Interviewer: A tryptophan sits in a loop beside a helical stretch of our target, the UPF0102 protein F2658_03100 from Actinomycetota. The binder is a 65-residue minibinder.

The target sequence is: MVTKIELGKNGESLIADYLIKKGYEILARNWRIKGGEIDLIALAPNGVIVFVEVKSRSSQAFGHPLEAITPEKQSRLIRLSLAWLLENKKWNHPYRIDCAAVLMSSPPEIDYRAGVI

The starting binder is: MNPIEPFKYDHLGREQFVFLQKNGNSFLVFFPFKKTTYFFTHKSKAFAFSMAHKKVNEVIEEDNQ

Backbone model:
């Protein structure tokens, strides 16, 4: 049994744990500026900075359609990522934008896609 | 992601770096000033820089007041 509140709170934590198990270091969670938020920011074992968009759903029957990130969302994710890189003086650092979908089932199912932009 | 390249730009004796990244068929030119990051996108690199440089001029002039 899963409540909607627990599903929303757990999706990002599940992806963070998934990345930590793969050797990533979590640099920030829910990093927010005027104009938007980045769900997770991590450092990959190979030194690439990774910005992760996390999507959670309660079931396949009730999930919103799996669709490509729209051009408007792509532009926003890029701008947010660049703003973080500038703020942290990492503009000359390799970076990547990933997307993670979490089906909040028992056990949870993760669909992680690297380099989606 | 495509690499980010820095470029120096001077206005009224103040040095400001602007940054360029090619994104698909467009160019993104952006720079931080105080607590804001400004972004300009155009298919023409020259036009994207022109828009960014105009904004640099504006924010430097306002700051000098």

How do the two meet?

Designer: Every structure and every shift in binding we discuss is computed, with nothing measured. That tryptophan is the target's W91, and the binder's I4, P6 and F19 gather around it. On the target helix, L82 meets the binder's I4, F30 and F39, while L86 meets F19, F30 and P32. The binder's M1 and Q21 reach Y95 on a target strand. This design is our first reference, and a mutant that outranks the reference replaces it.

Interviewer: What happens with F to E at position 39, in the binder's fourth strand?

Designer: It is predicted to bind far worse. F39 lies against the target's R79 and L82, and with glutamate the binder has no reliable placement. An acid near an arginine may look attractive, but the ring probably matters because it covers the leucine and the arginine's hydrocarbon stem.

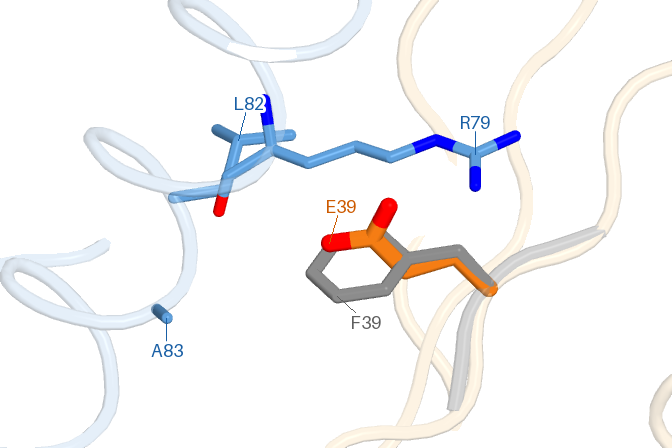
F to E at position 39 is overlaid on the reference pose, with the old side chain gray, the new one orange and target residues R79, L82 and A83 blue. Here and below, any dashes link polar atoms that lie close in one sampled model; some don't hold up in repeat predictions, and the text doesn't count them.

Interviewer: And I to D at position 4, in a loop, with P to F at position 6, in the first strand?

Designer: The calculation strongly disfavors the pair. Both original residues touch the target's W91, and I4 also touches L82. The mutant's pose is uncertain. A charge beside those nonpolar groups could be costly, as could a bulky ring in place of proline, and I cannot separate the two.

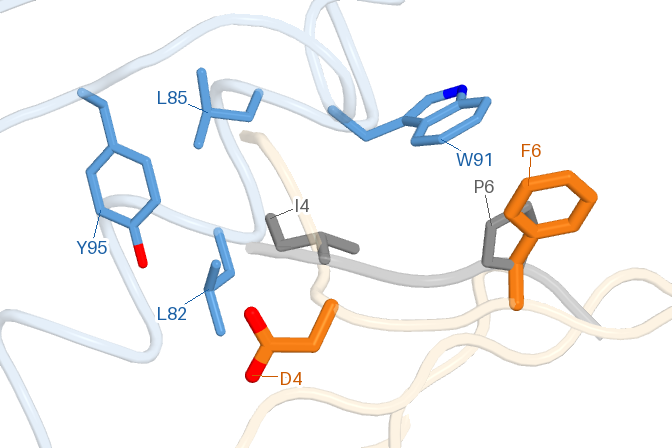
I to D at position 4 and P to F at position 6 are overlaid on the reference pose near target L82, L85, W91 and Y95.

Interviewer: In the second strand, what about F to H at position 19 with Q to R at position 21?

Designer: Binding is predicted to weaken greatly. F19 spans the target's L86 and W91, and Q21 hydrogen-bonds to its Y95. No dependable pose emerges afterward. Histidine may be too polar for that patch, or arginine too long to preserve the hydrogen bond.

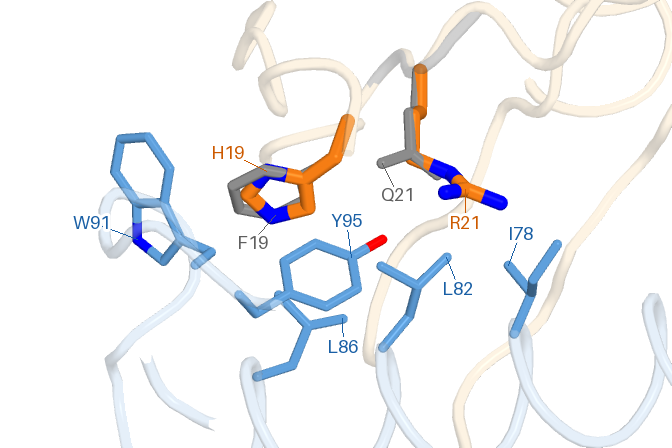
F to H at position 19 and Q to R at position 21 are laid onto the reference pose near target L86, W91 and Y95.

Interviewer: How does P to V at position 32, in the third strand, fare?

Designer: It is heavily disfavored by the calculation. P32 rests on the target's L86, whereas the valine mutant cannot be placed with confidence. Both side chains are small and nonpolar, so the contacts do not explain the loss.

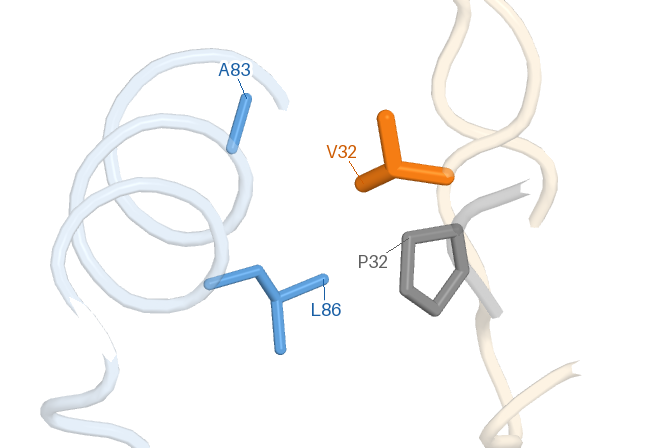
P to V at position 32 is shown with target A83 and L86.

Interviewer: Take Q to L at position 21 with F to Q at position 39.

Designer: That mutant is predicted to bind worse, and its position on the target is unresolved. Leucine cannot make the hydrogen bond to the target's Y95, and glutamine offers R79 and L82 less nonpolar surface than a ring. Either could contribute.

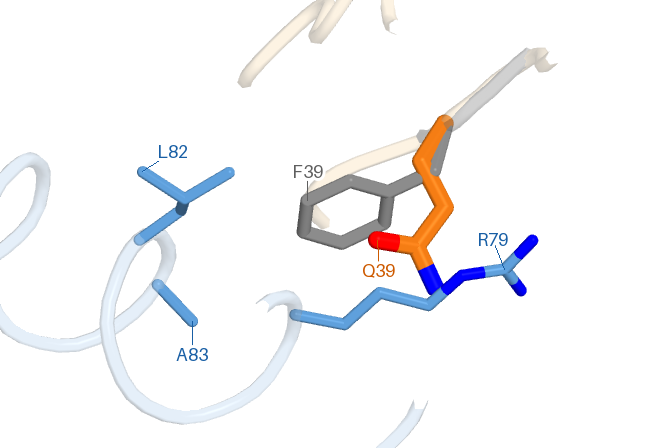
F to Q at position 39 is overlaid on the reference pose beside target R79, L82 and A83.

Interviewer: What of F to Y at position 30, in the third strand, with F to R at position 39?

Designer: It is predicted to bind much worse, with no trustworthy pose. F30 covers the target's L82 and L86, where an added hydroxyl might be buried without a partner. Arginine at 39 would also bring a positive charge toward the target's R79.

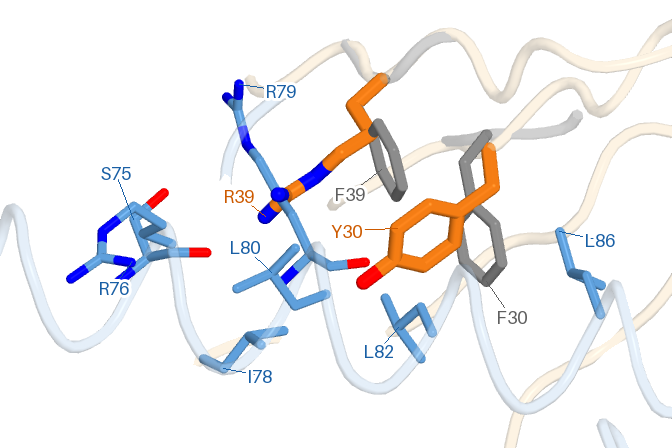
F to Y at position 30 and F to R at position 39 are laid onto the reference pose near target R79, L82 and L86.

Interviewer: And P to R at position 32?

Designer: This is predicted to strengthen binding greatly, and it becomes the reference. Arginine keeps the contact with the target's L86, extends along E87 and forms a salt bridge with it. The binder's T37 also settles against the target's A83. A long hydrocarbon stem with a charged tip seems well suited to a leucine next to a glutamate.

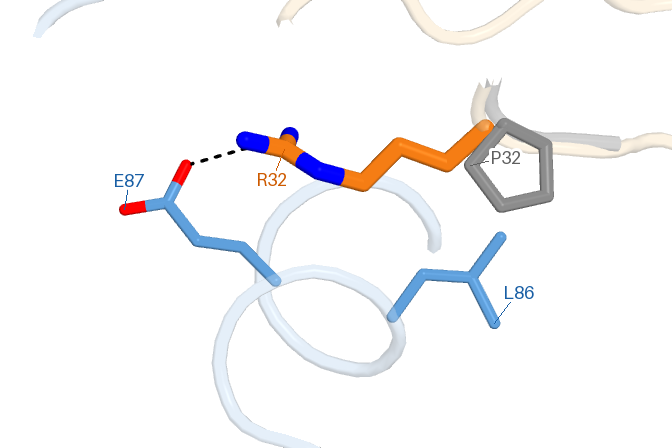
P to R at position 32 is shown with target L86 and E87.

Interviewer: How about F to M at position 19 with Q to L at position 21?

Designer: The calculation disfavors them by a wide margin. M19 still touches the target's L86 and W91, but L21 gives up Y95, hydrogen bond included, and leans on L82. The binder's M1 also loses the target's I78. The missing hydrogen bond and the missing flat ring are both plausible causes.

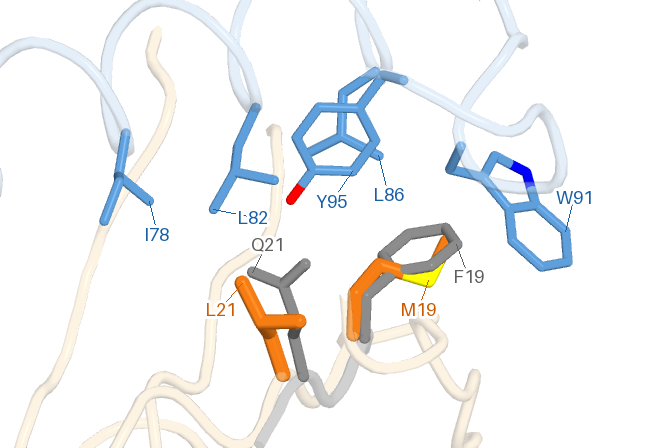
F to M at position 19 and Q to L at position 21 appear with target I78, L82, L86, W91 and Y95.

Interviewer: What comes of M to P at position 1, in the opening loop, with F to E at position 17, in the second strand?

Designer: The mutant is predicted to bind better, so both changes carry forward. M1 touches the target's I78 and Y95, while proline keeps only Y95. Position 17 has no persistent target contact before or after. The contacts leave this gain unexplained, and neither change can claim it alone.

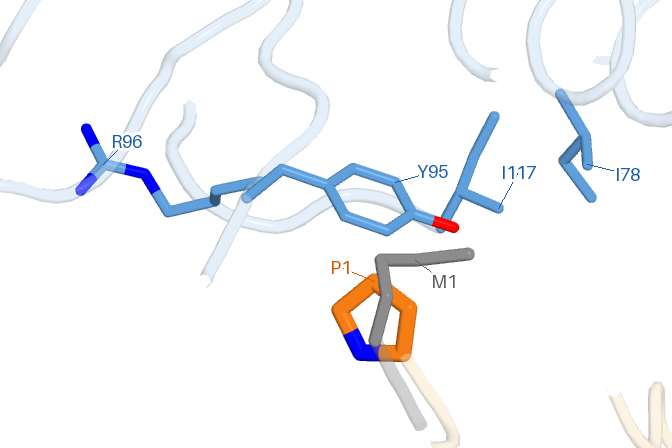
M to P at position 1 is shown with target I78, Y95, R96 and I117.

Interviewer: And N to Q at position 23, in the second strand, with T to D at position 36, in the fourth?

Designer: The calculation favors this pair, which gives us a new reference. N23 only grazes the target's I78, and glutamine, one carbon longer, rests against it. T36 has no stable partner, whereas aspartate forms a salt bridge with K34 in a target loop. Together they apparently outweigh a lost contact between the binder's L28 and the target's L82.

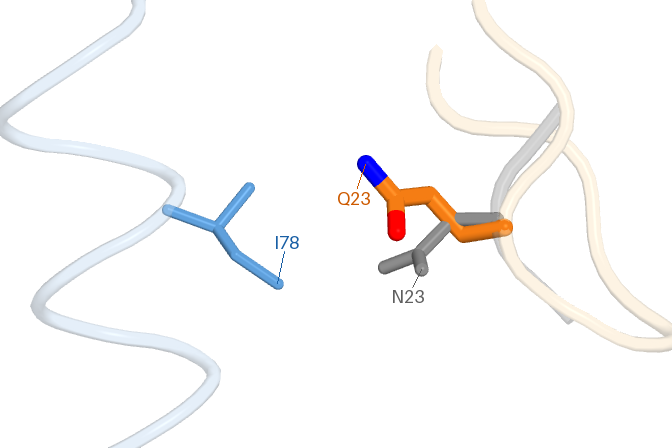
N to Q at position 23 is shown beside target I78.

Interviewer: What about R to H at position 32 with D to S at position 36?

Designer: They are predicted to weaken binding sharply. Histidine still touches the target's L86 and E87 but makes no salt bridge, and serine lets go of K34. Losing both charge pairs may contribute, though histidine's shape and polarity could also fit poorly.

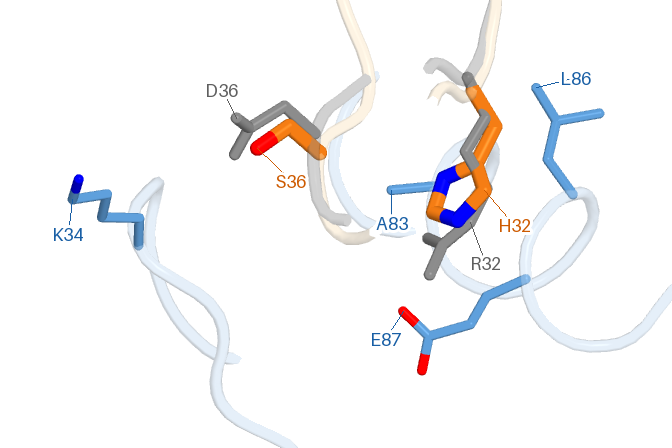
R to H at position 32 and D to S at position 36 appear with target K34, A83, L86 and E87.

Interviewer: How does P to V at position 6 compare?

Designer: Predicted binding is about the same, and the reference keeps proline. Valine sits against the target's W91 just as proline does, which suggests that another compact nonpolar side chain can do this job.

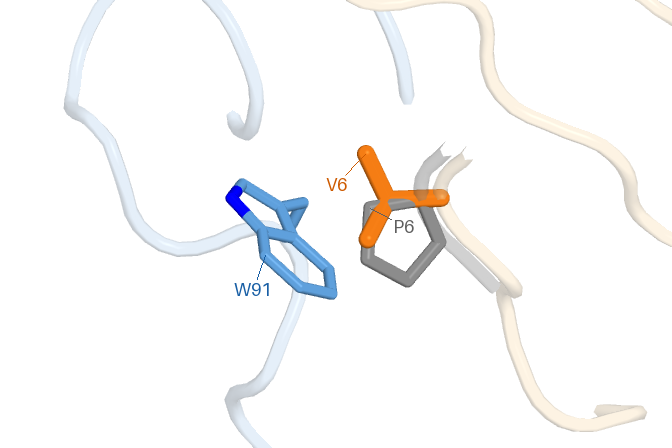
P to V at position 6 is shown beside target W91.

Interviewer: And R to L at position 32?

Designer: The calculation has no real preference, so arginine stays. Leucine touches the target's L86 and E87 without a salt bridge, and the bridge from the binder's D36 to K34 disappears too. Neither bridge therefore looks indispensable. Good packing across L86 and E87 may be what counts, with leucine's nonpolar surface making up for the charge.

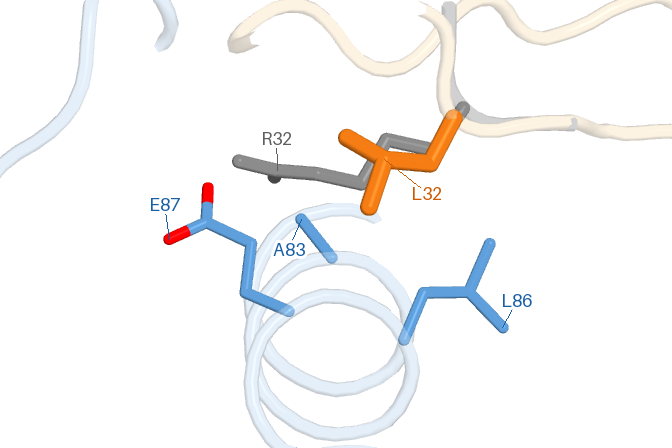
R to L at position 32 is shown with target A83, L86 and E87.

Interviewer: Take P to W at position 6 with F to M at position 19.

Designer: That mutant is predicted to bind far worse. W6 still contacts the target's W91, but M19 loses it and holds only L86. The binder's D36 also parts from K34. The large new ring may crowd the site, or methionine may be a poor substitute for F19. Both mutants containing M19 fare badly, though neither isolates it.

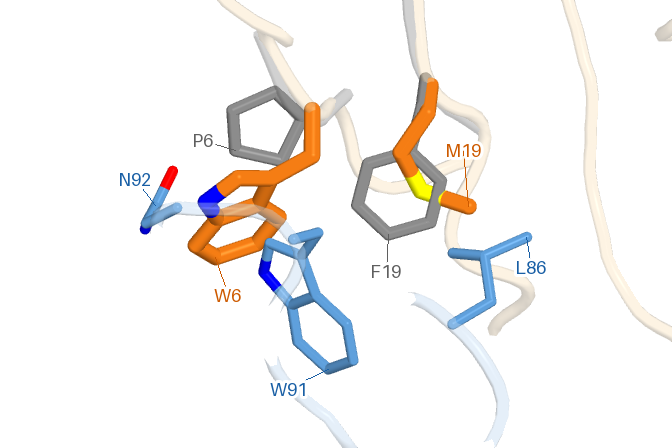
P to W at position 6 and F to M at position 19 appear with target L86, W91 and N92.

Interviewer: What happens with F to D at position 31, in the third strand, and D to L at position 36?

Designer: They are strongly disfavored by the calculation, and no convincing pose remains. Leucine cannot replace the salt bridge to the target's K34. F31 only brushes the target's L86, so its role may be to support the binder's own fold, which aspartate, a poor strand former, could disturb.

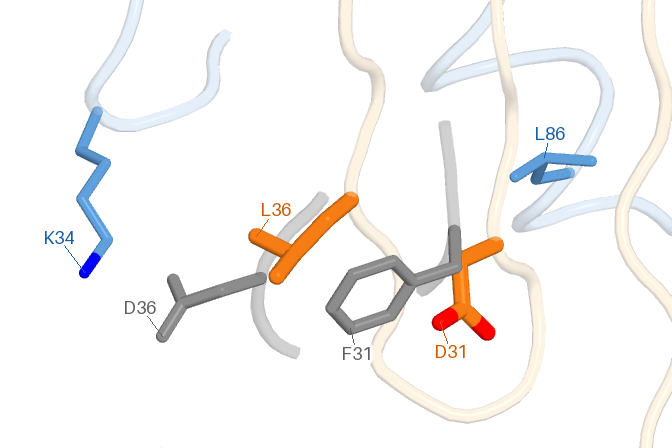
F to D at position 31 and D to L at position 36 are overlaid on the reference pose near target K34 and L86.

Interviewer: And P to I at position 6 with F to E at position 39?

Designer: Binding is predicted to weaken greatly. The reference has P6 on the target's W91 and F39 on R79 and L82, while the mutant has no settled placement. I suspect the glutamate, since it is so costly alone in the starting design, but isoleucine's share is unknown.

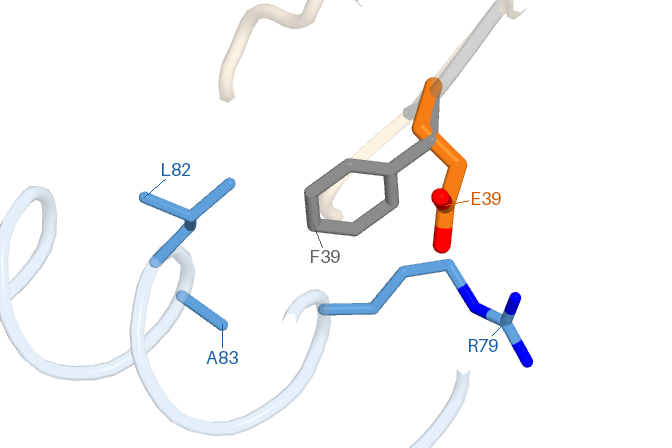
F to E at position 39 is laid onto the reference pose beside target R79, L82 and A83.

Interviewer: How about R to M at position 32 with F to M at position 39?

Designer: The pair is predicted to bind much worse. M32 still meets the target's L86 and E87, and M39 still meets R79 and L82, but the salt bridges to E87 and K34 are gone. Since the leucine mutant tolerates those losses, the missing ring at 39 is a reasonable suspect. A flexible chain can touch the same neighbors without filling the space as well.

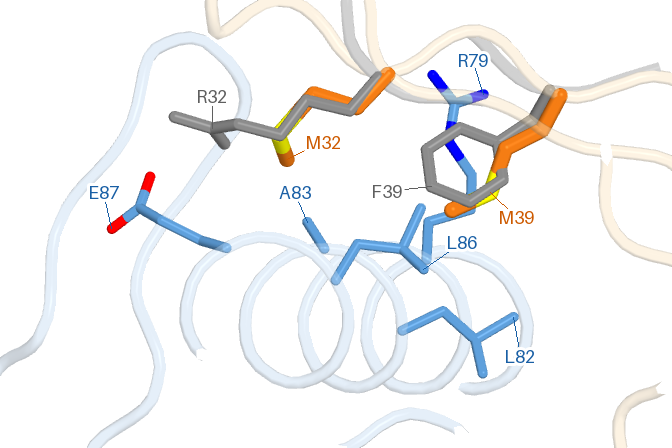
R to M at position 32 and F to M at position 39 appear with target R79, L82, L86 and E87.

Interviewer: What does R to W at position 32 do?

Designer: It is disfavored by the calculation. Tryptophan keeps contact with the target's L86 and E87 and loses the salt bridge. Leucine loses it too without a penalty, so bulk or shape is the likelier problem.

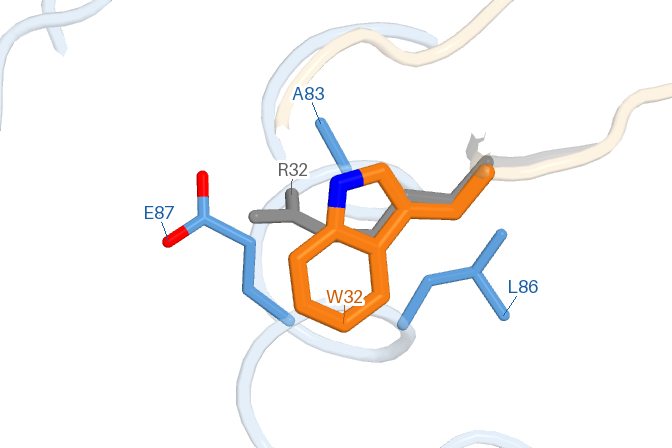
R to W at position 32 is shown with target A83, L86 and E87.

Interviewer: Which design ranks best overall?

Designer: The current reference, which is predicted to bind far better than the start and has a confidently modelled interface. It carries M to P at position 1, F to E at position 17, N to Q at position 23, P to R at position 32 and T to D at position 36.

Its sequence is: PNPIEPFKYDHLGREQEVFLQKQGNSFLVFFRFKKDTYFFTHKSKAFAFSMAHKKVNEVIEEDNQ

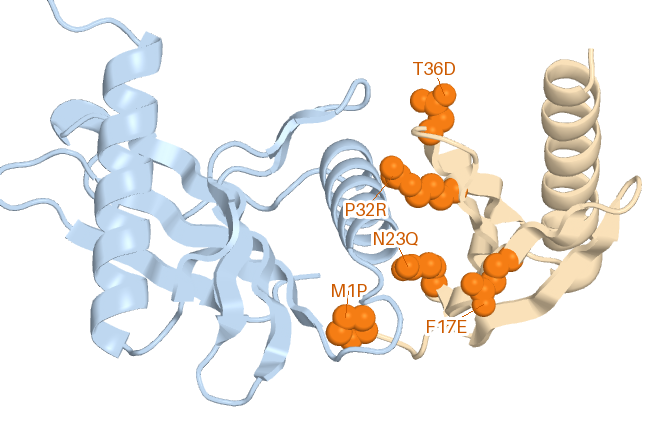
The whole final complex shows the target in pale blue and the binder in pale orange, with side chains that differ from the start as orange spheres.

Interviewer: So what does this target want from a binder?

Designer: The predictions favor an aromatic face, with the binder's F19, F30 and F39 covering the target's R79, L82, L86 and W91. The evidence is most direct for F39, as the others change only in pairs. Beside the target's W91, they favor keeping I4 and a compact proline or valine at 6. Position 32 does best with arginine or leucine lying across the target's L86 and E87.

Around that center, the preferred binder has Q21 hydrogen-bonding to Y95, Q23 against I78 and D36 paired with K34, although the salt bridges appear replaceable. The predictions argue against putting charged or polar groups in place of the central nonpolar residues, trading the aromatic rings for methionine, and using proline, valine or tryptophan at position 32.